# Side-chain recognition between a nanobody and a DUF600 protein

The target was a DUF600 domain-containing protein from Pseudomonadota: MEQLQQTIAQGVHDELPDTGWIHATYSFQAITRFFSETGHYLRSDGKTVSFVVEDEVSDAFRELRPKMAAIHENGHAWYTATLTLSPDGNFRFDFIYDELPAFEIIPSPDKWADEFRTYPRPELQDRIPAQPKD

The starting nanobody, numbered sequentially along its chain, was: DVQLVESGGGLVQPGGSLRLSCAASGFTISDFIMGWFRQAPGKEREFIGAINVARGLRWYAYSEKGRFTISRDNSKNTLYLQMNSLRPEDTAVYYCAATDREIVSANRFDYWGQGTLVTVSS

Computed backbone of the complex, before any changes:
Amino acid sequence: MEQLQQTIAQGVHDELPDTGWIHATYSFQAITRFFSETGHYLRSDGKTVSFVVEDEVSDAFRELRPKMAAIHENGHAWYTATLTLSPDGNFRFDFIYDELPAFEIIPSPDKWADEFRTYPRPELQDRIPAQPKD
Amino acid sequence: DVQLVESGGGLVQPGGSLRLSCAASGFTISDFIMGWFRQAPGKEREFIGAINVARGLRWYAYSEKGRFTISRDNSKNTLYLQMNSLRPEDTAVYYCAATDREIVSANRFDYWGQGTLVTVSS
Repeated sequence: MEQLQQTIAQGVHDELPDTGWIHATYSFQAITRFFSETGHYLRSDGKTVSFVVEDEVSDAFRELRPKMAAIHENGHAWYTATLTLSPDGNFRFDFIYDELPAFEIIPSPDKWADEFRTYPRPELQDRIPAQPKD
Repeated sequence: DVQLVESGGGLVQPGGSLRLSCAASGFTISDFIMGWFRQAPGKEREFIGAINVARGLRWYAYSEKGRFTISRDNSKNTLYLQMNSLRPEDTAVYYCAATDREIVSANRFDYWGQGTLVTVSS
């Protein structure tokens, strides 16, 4: 658990410039067979820069999810993991368990079915995003 | 006009690797969501993954153990799919696809290439 979080934090940090940034976030949204990720850092001049991490780091996020679910009191898996990183090397993970991910690429219904079979959340099934028209 | 041309398919042994290319013209790939799909015989088309580098976004639907990696070369306006540890069930026609919509279903990208056949067989 702690090793995976350190791997993720190091991998995100490796995408950032040595200096000239104030704050970085990396967000990983997941269901069992579908995930998305996005990263941004704020430069000292106020501009926001987007980035993605290497596959090893994405693999660490994917491994973290089932391991955290295995120790969760109700067996729940998080839907969103957000890393916040500061230039002093401090980092924080925040996890969202009760809001389904708002994917820009909408997964097919079988992906949602697989998710709720693996991690049952009947109270959330009515919130599955509708498929876009056209 | 928008065109996507896949290349790099062929016959490969199980456990092997293959790199597919998708040359894009008529648009800049960094501004689009660029994705890979595959369709095995008798099966529905399946989303593999997508990227939008300008917005810092990646999506994957079929990346167990990191066997498939999507990348691009913006200077060549080309998208890549690196496939490792190939299995017979990976045999399919592989398609490159693109969309500039903000929200899209995984099976409803707007622009499609012709496909390239990958056969994994001993």

All structures and binding outcomes described here were predicted by computation, and none was measured.

## CDR3, CDR2 and the target's C-terminal region

The first variant carried R108->F in CDR3, and its predicted effect relative to the starting design was positive. The arginine had only grazed target D134, whereas the phenylalanine packed against it. An arginine near an aspartate might seem the natural match, but this pair had formed no salt bridge, and the rigid ring probably offered a better packing surface. The variant became the best design so far, and F108 was carried forward.

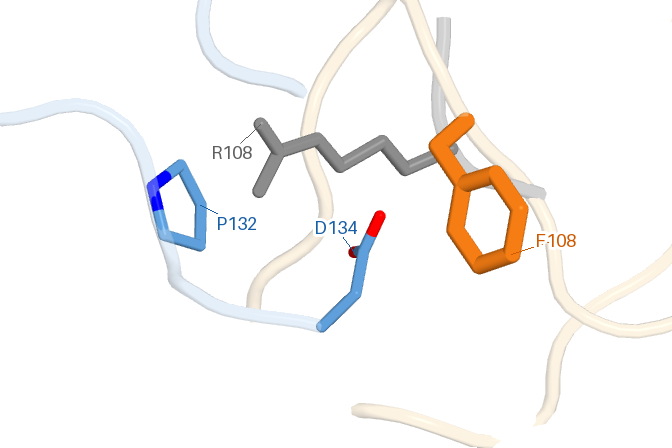
R108->F beside target P132 and D134, with the old side chain in gray, the new one in orange and the target's residues in blue. These views use one predicted model apiece and draw its polar contacts as dashes; only those that persist from model to model count as bonds in the text.

In CDR2, W59->Q was predicted to be harmless, with no clear gain either. The tryptophan had rested against target F34, S36 and I105 and hydrogen-bonded to S36. Glutamine lay against S36, F103 and I105 and bonded to the backbone of I105, while binder N52, R55 and L57 made new contacts with target E104. These additions may have compensated for the missing ring. The best design so far kept W59.

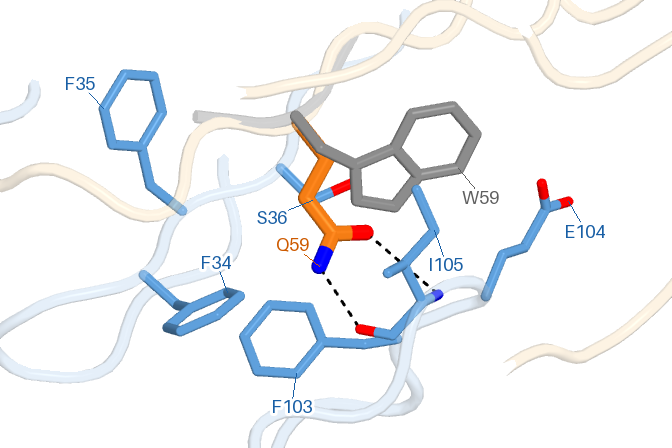
W59->Q among target F34, F35, S36, F103, E104 and I105.

The CDR3 substitution A106->K was strongly disfavored by the calculation. Alanine had formed a main-chain hydrogen bond with target I106, but lysine lost it and merely brushed target Q131. Despite some new contacts elsewhere, binder I33 and I103 came away from target I105 and I106, respectively, and binder S105 lost its hydrogen bond to Q131. A long, positive side chain apparently disturbed the seating of the loop, and it was not retained.

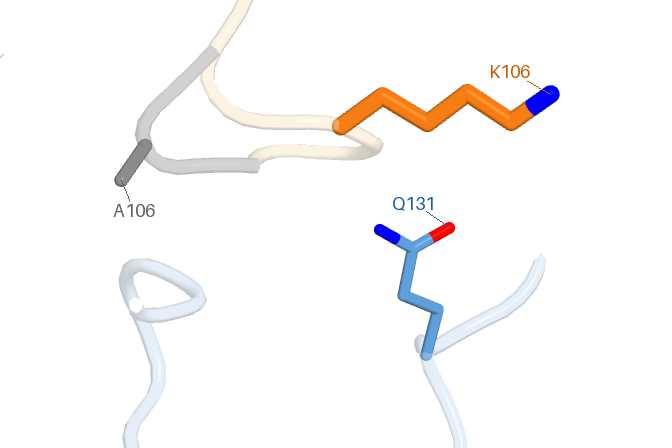
A106->K near target Q131, with the old binder laid onto the new pose.

With A50->V in CDR2, the nanobody was a much poorer predicted binder than the best design so far. The alanine had been in marginal contact with target I105. The valine variant could not be placed reliably on the target, so its contacts could not be compared. One plausible reading is that the space beside I105 accommodated a methyl group but left no room for a branched side chain.

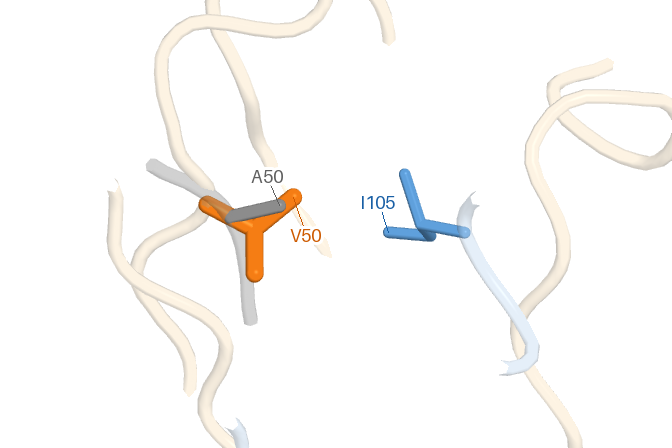
A50->V next to target I105.

For V104->S in CDR3, the predicted effect was strongly negative. Valine had packed against target I105 while its backbone paired with those of target E104 and I106. Serine kept only the bond to I106. Binder I33 and F47 also lost contact with I105, and binder G56 lost its bond to target T38, although binder Y62 gained a backbone bond with target R33. The small polar side chain probably broke up the nonpolar cluster around I105, and V104 stayed.

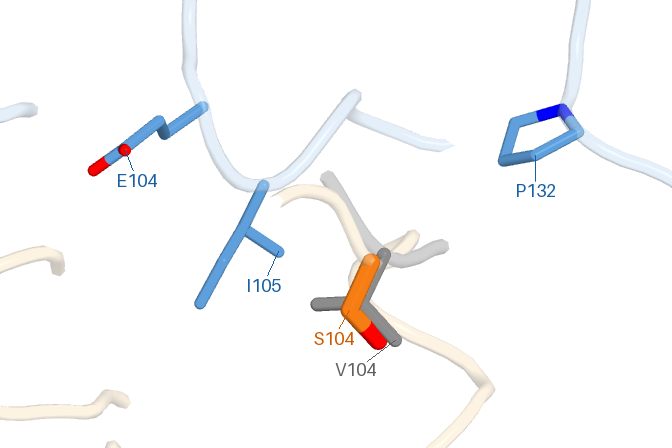
V104->S with target E104, I105 and P132.

Farther along CDR3, F108->K was predicted to be harmful. Lysine replaced the ring's packing against target D134 with a salt bridge to the same residue. Such a pair can yield little net benefit, because the charges must shed water and the flexible lysine must become ordered. That would fit the preference for phenylalanine over both lysine and arginine here. F108 remained in the best design so far.

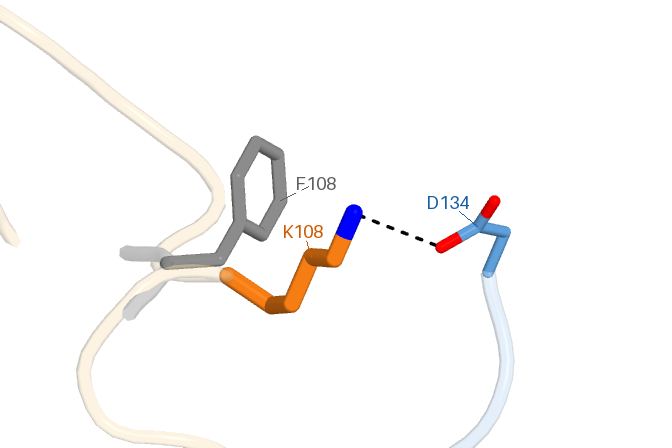
F108->K opposite target D134.

The variant bearing A50->M in CDR2 was heavily disfavored by the calculation. In place of alanine's glancing contact with target I105, it yielded no dependable model of the complex. Methionine is unbranched and flexible, yet it fared as valine had, which suggests that added volume mattered more than branching. Alanine was kept.

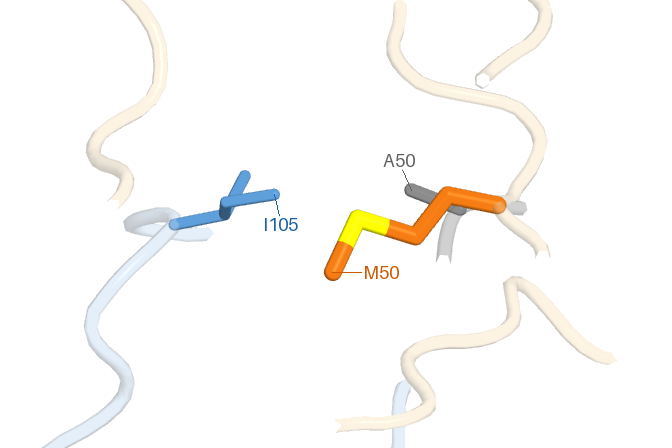
A50->M next to target I105.

## The target's strands and the surroundings of its E104

R58->Y, in CDR2, left predicted binding about level with the best design so far. Arginine had formed salt bridges with target E37 and D55, hydrogen-bonded to target S58 and the V53 backbone, and packed against E37 and V52. Tyrosine preserved only the main-chain bond with E37 and the contact with V52. Elsewhere, binder A61 and F109 parted from target F34 and I105, respectively. The arginine's elaborate polar network evidently contributed less than its appearance suggested, but with nothing gained, R58 stayed.

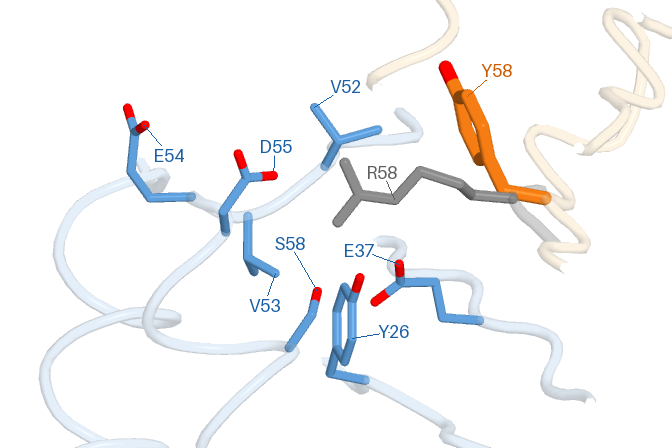
R58->Y among target Y26, E37, V52, V53, D55 and S58.

Nearby in CDR2, G56->Q had a large negative predicted effect. Glutamine retained glycine's backbone hydrogen bond to target T38 and added packing against target S50 and F51, while binder F109 lost touch with target I105. These contacts do not readily explain so large a change. Pressing a polar amide against the target with no hydrogen-bond partner for it may have been costly. The substitution was not carried forward.

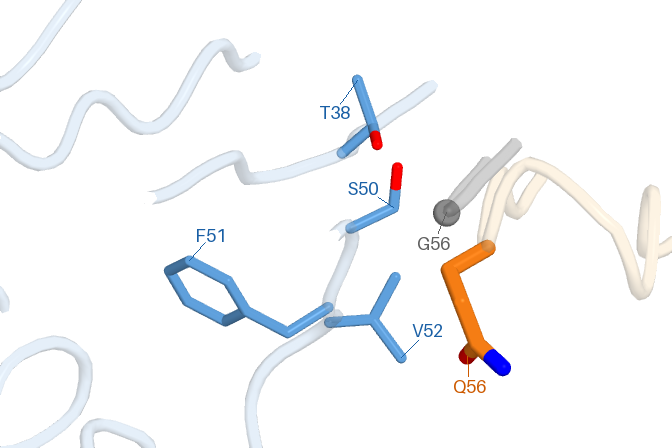
G56->Q with target T38, S50, F51 and V52.

Introducing I103->Y into CDR3 gave a poorer predicted binder. Isoleucine had lain against target I106, a pairing of aliphatic side chains. Tyrosine leaned on target E104 instead, and binder E102 now sat close to that same glutamate. The loss of a nonpolar contact and the approach of like charges could each have contributed. The best design so far retained I103.

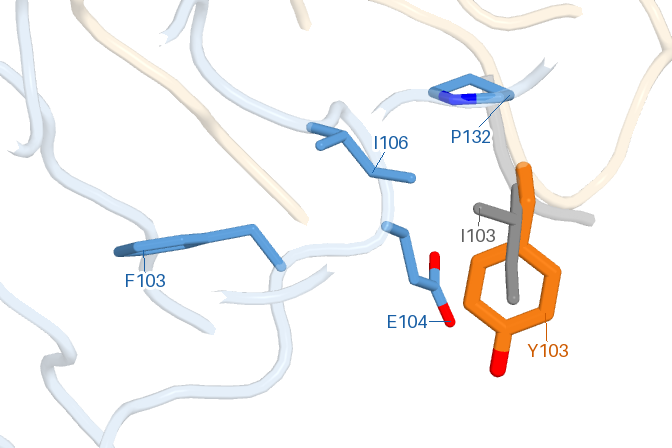
I103->Y among target F103, E104, I106 and P132.

The calculation was indifferent to R58->L in CDR2. Leucine maintained the backbone pairing with target E37 and the packing against E37 and V52, but gave up all of the salt bridges and hydrogen bonds made by the arginine side chain. As with tyrosine, the main chain and a contact with V52 seemed to be sufficient. The best design so far was unchanged.

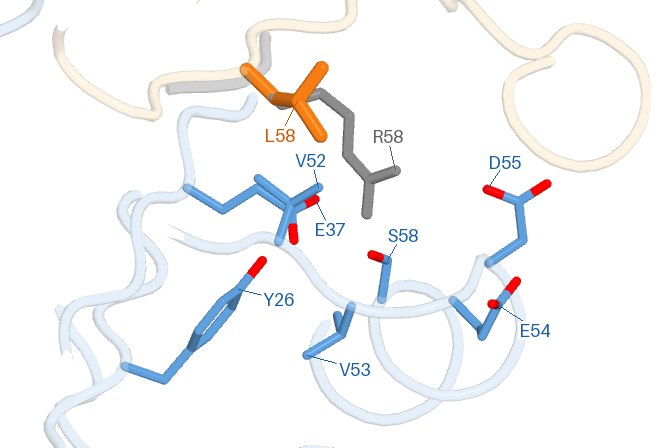
R58->L among target Y26, E37, V52, V53, D55 and S58.

Another CDR2 substitution, R55->Q, was predicted to be harmful. It removed the arginine's salt bridge with target E104. The glutamine made a backbone hydrogen bond to target H40, and binder W59 came into contact with E104, but these apparently did not replace the charge pair. Unlike those of binder R58, this salt bridge seemed to matter, and R55 was kept.

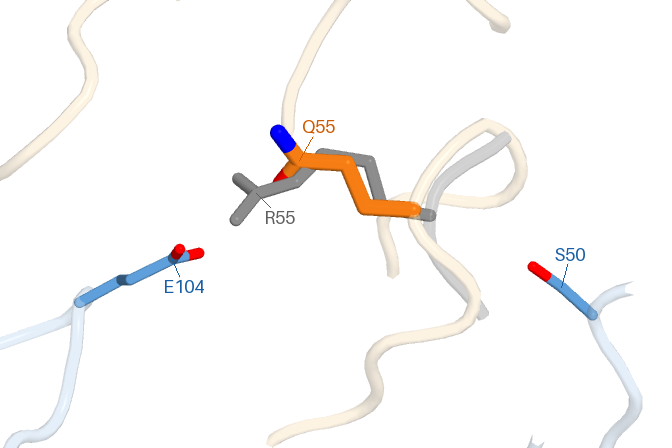
R55->Q with target S50 and E104.

At the same position, R55->D produced a far poorer predicted binder than the best design so far. Aspartate could not reproduce the salt bridge with target E104, and no trustworthy bound arrangement emerged. Repulsion from E104 is a reasonable inference, since predicted binding declined from positive arginine through neutral glutamine to negative aspartate. The arginine again stayed.

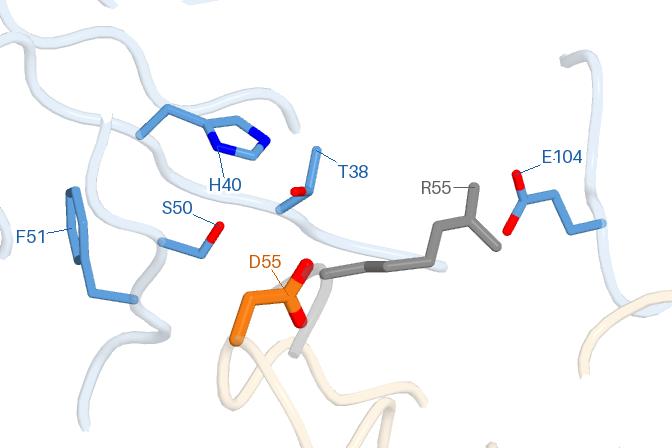
R55->D, with the variant laid onto the earlier design's pose, near target T38, H40, S50, F51 and E104.

## CDR3 along the target's loop from I106 to S108

A106->D in CDR3 was favored by the calculation. Aspartate kept alanine's main-chain bond with target I106 and packed along target I106, P107 and S108. It also hydrogen-bonded to the S108 backbone and formed a salt bridge with K111, in a helix of the target. A backbone amide and a lysine together make a good setting for a carboxylate, and the positive K111 may also explain why lysine had been disfavored at this binder position.

Elsewhere, binder Y62 gained a backbone bond with target R33, while binder A61, S105 and F109 lost contacts with target F34, Q131 and I105, respectively. The variant, carrying D106 and F108, became the best design so far.

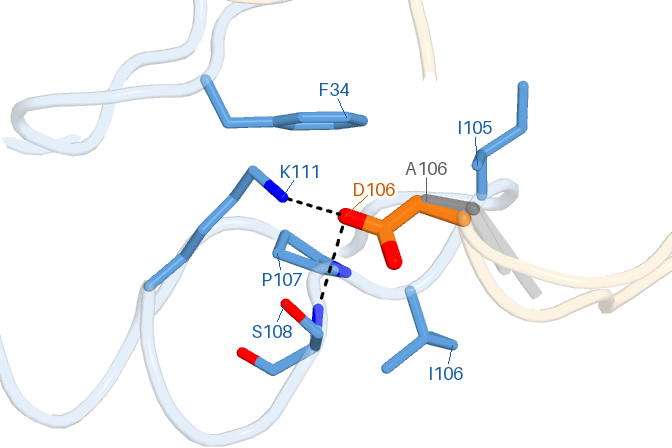
A106->D with target F34, I105, I106, P107, S108 and K111.

On that background, the predicted effect of D106->F was strongly negative. Phenylalanine held the main-chain bond with target I106 and still touched target S108, but the hydrogen bond to S108, the salt bridge with K111 and the packing along I106 and P107 disappeared. The backbone bond alone was therefore unlikely to account for aspartate's advantage, which seemed to lie in its compact, charged side chain. D106 was retained.

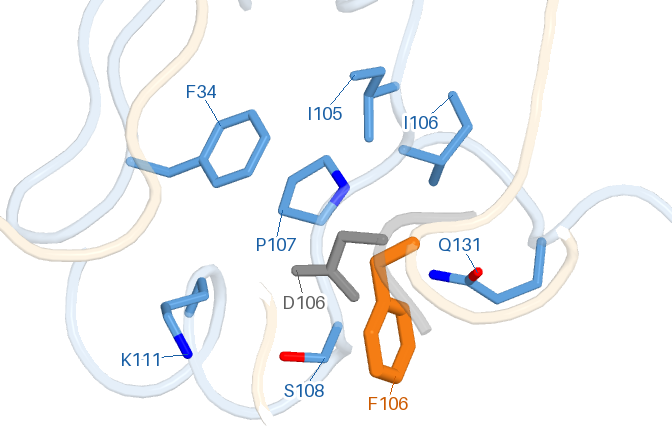
D106->F with target I105, I106, P107, S108, K111 and Q131.

## The surfaces around target V52 and I105

Back in CDR2, R58->H was predicted to be neutral. Histidine kept the backbone pairing with target E37 and the contact with target V52. It lacked the arginine's salt bridge and packing with E37 and its hydrogen bonds to target V53 and S58, while binder W59 gained a contact with target E104. Tyrosine, leucine and histidine had thus all preserved the same minimal contacts with much the same result. R58 remained in place.

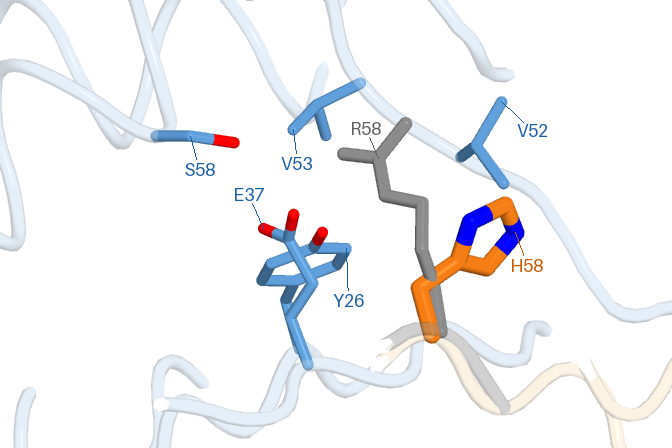
R58->H among target Y26, E37, V52, V53 and S58.

The variant with G56->L in CDR2 was a better predicted binder. Glycine's backbone bond to target T38 gave way to leucine packing across target S50, F51 and V52. Binder R55 gained a backbone hydrogen bond to S50, and binder R58 lost its bond to target S58. Glutamine had reached part of the same surface with the opposite outcome, so the benefit probably came from covering it with a nonpolar side chain. L56 joined D106 and F108 in the best design so far.

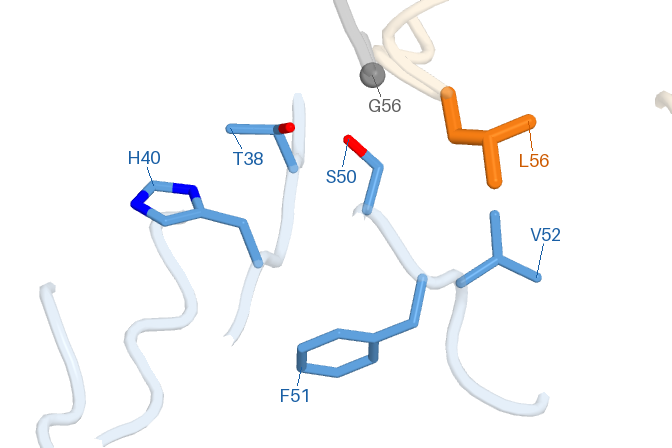
G56->L with target T38, H40, S50, F51 and V52.

In CDR3, V104->Y was disfavored by the calculation. Like valine, tyrosine paired its backbone with target E104 and I106 and packed against target I105, so the contacts leave the difference unexplained. The large ring may simply have fitted less neatly. Taken with the serine variant, this pointed to a preference for a compact nonpolar residue, and V104 was kept.

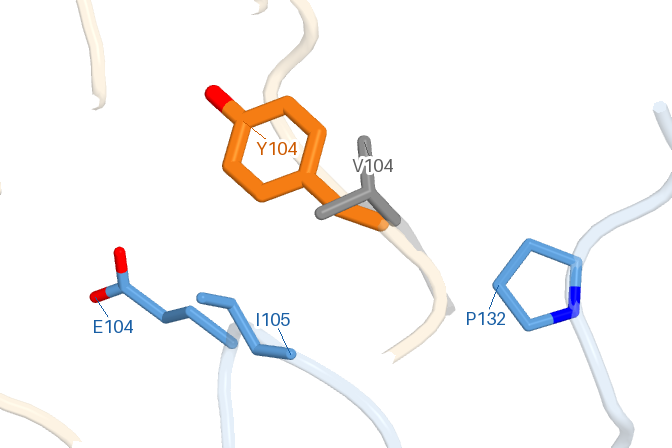
V104->Y with target E104, I105 and P132.

## The interface as a whole

The best design overall carried G56->L/A106->D/R108->F and was a far better predicted binder than the starting nanobody. Its sequence was: DVQLVESGGGLVQPGGSLRLSCAASGFTISDFIMGWFRQAPGKEREFIGAINVARLLRWYAYSEKGRFTISRDNSKNTLYLQMNSLRPEDTAVYYCAATDREIVSDNFFDYWGQGTLVTVSS

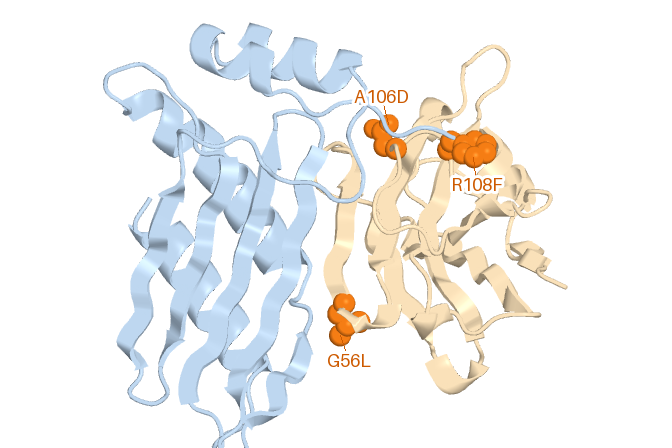
The whole final complex, with the target in pale blue, the binder in pale orange and the side chains that differ from the start as orange spheres.

In this confidently modelled complex, main-chain hydrogen bonds joined binder R58, Y60 and Y62 to target E37, F35 and R33, and binder V104 and D106 to the target loop containing E104 and I106. Binder F47, W59 and V104 gathered around target I105.

The predictions favored a binder that kept this arrangement, with a small alanine at position 50, a compact valine at 104 and an aliphatic side chain at 103. They also favored leucine at 56 against target S50 to V52, and phenylalanine at 108 against target D134. Charge was rewarded at particular sites: arginine at binder position 55, facing target E104, and aspartate at 106, facing target K111 and the S108 backbone. Binder position 58 tolerated varied side chains that still reached target V52, and position 59 accepted glutamine.

By the same predictions, the things to avoid in the binder were extra bulk at 50, a neutral or especially an acidic residue at 55, a polar amide at 56, tyrosine at 103 or 104, serine at 104, lysine or phenylalanine at 106, and a flexible positive side chain at 108.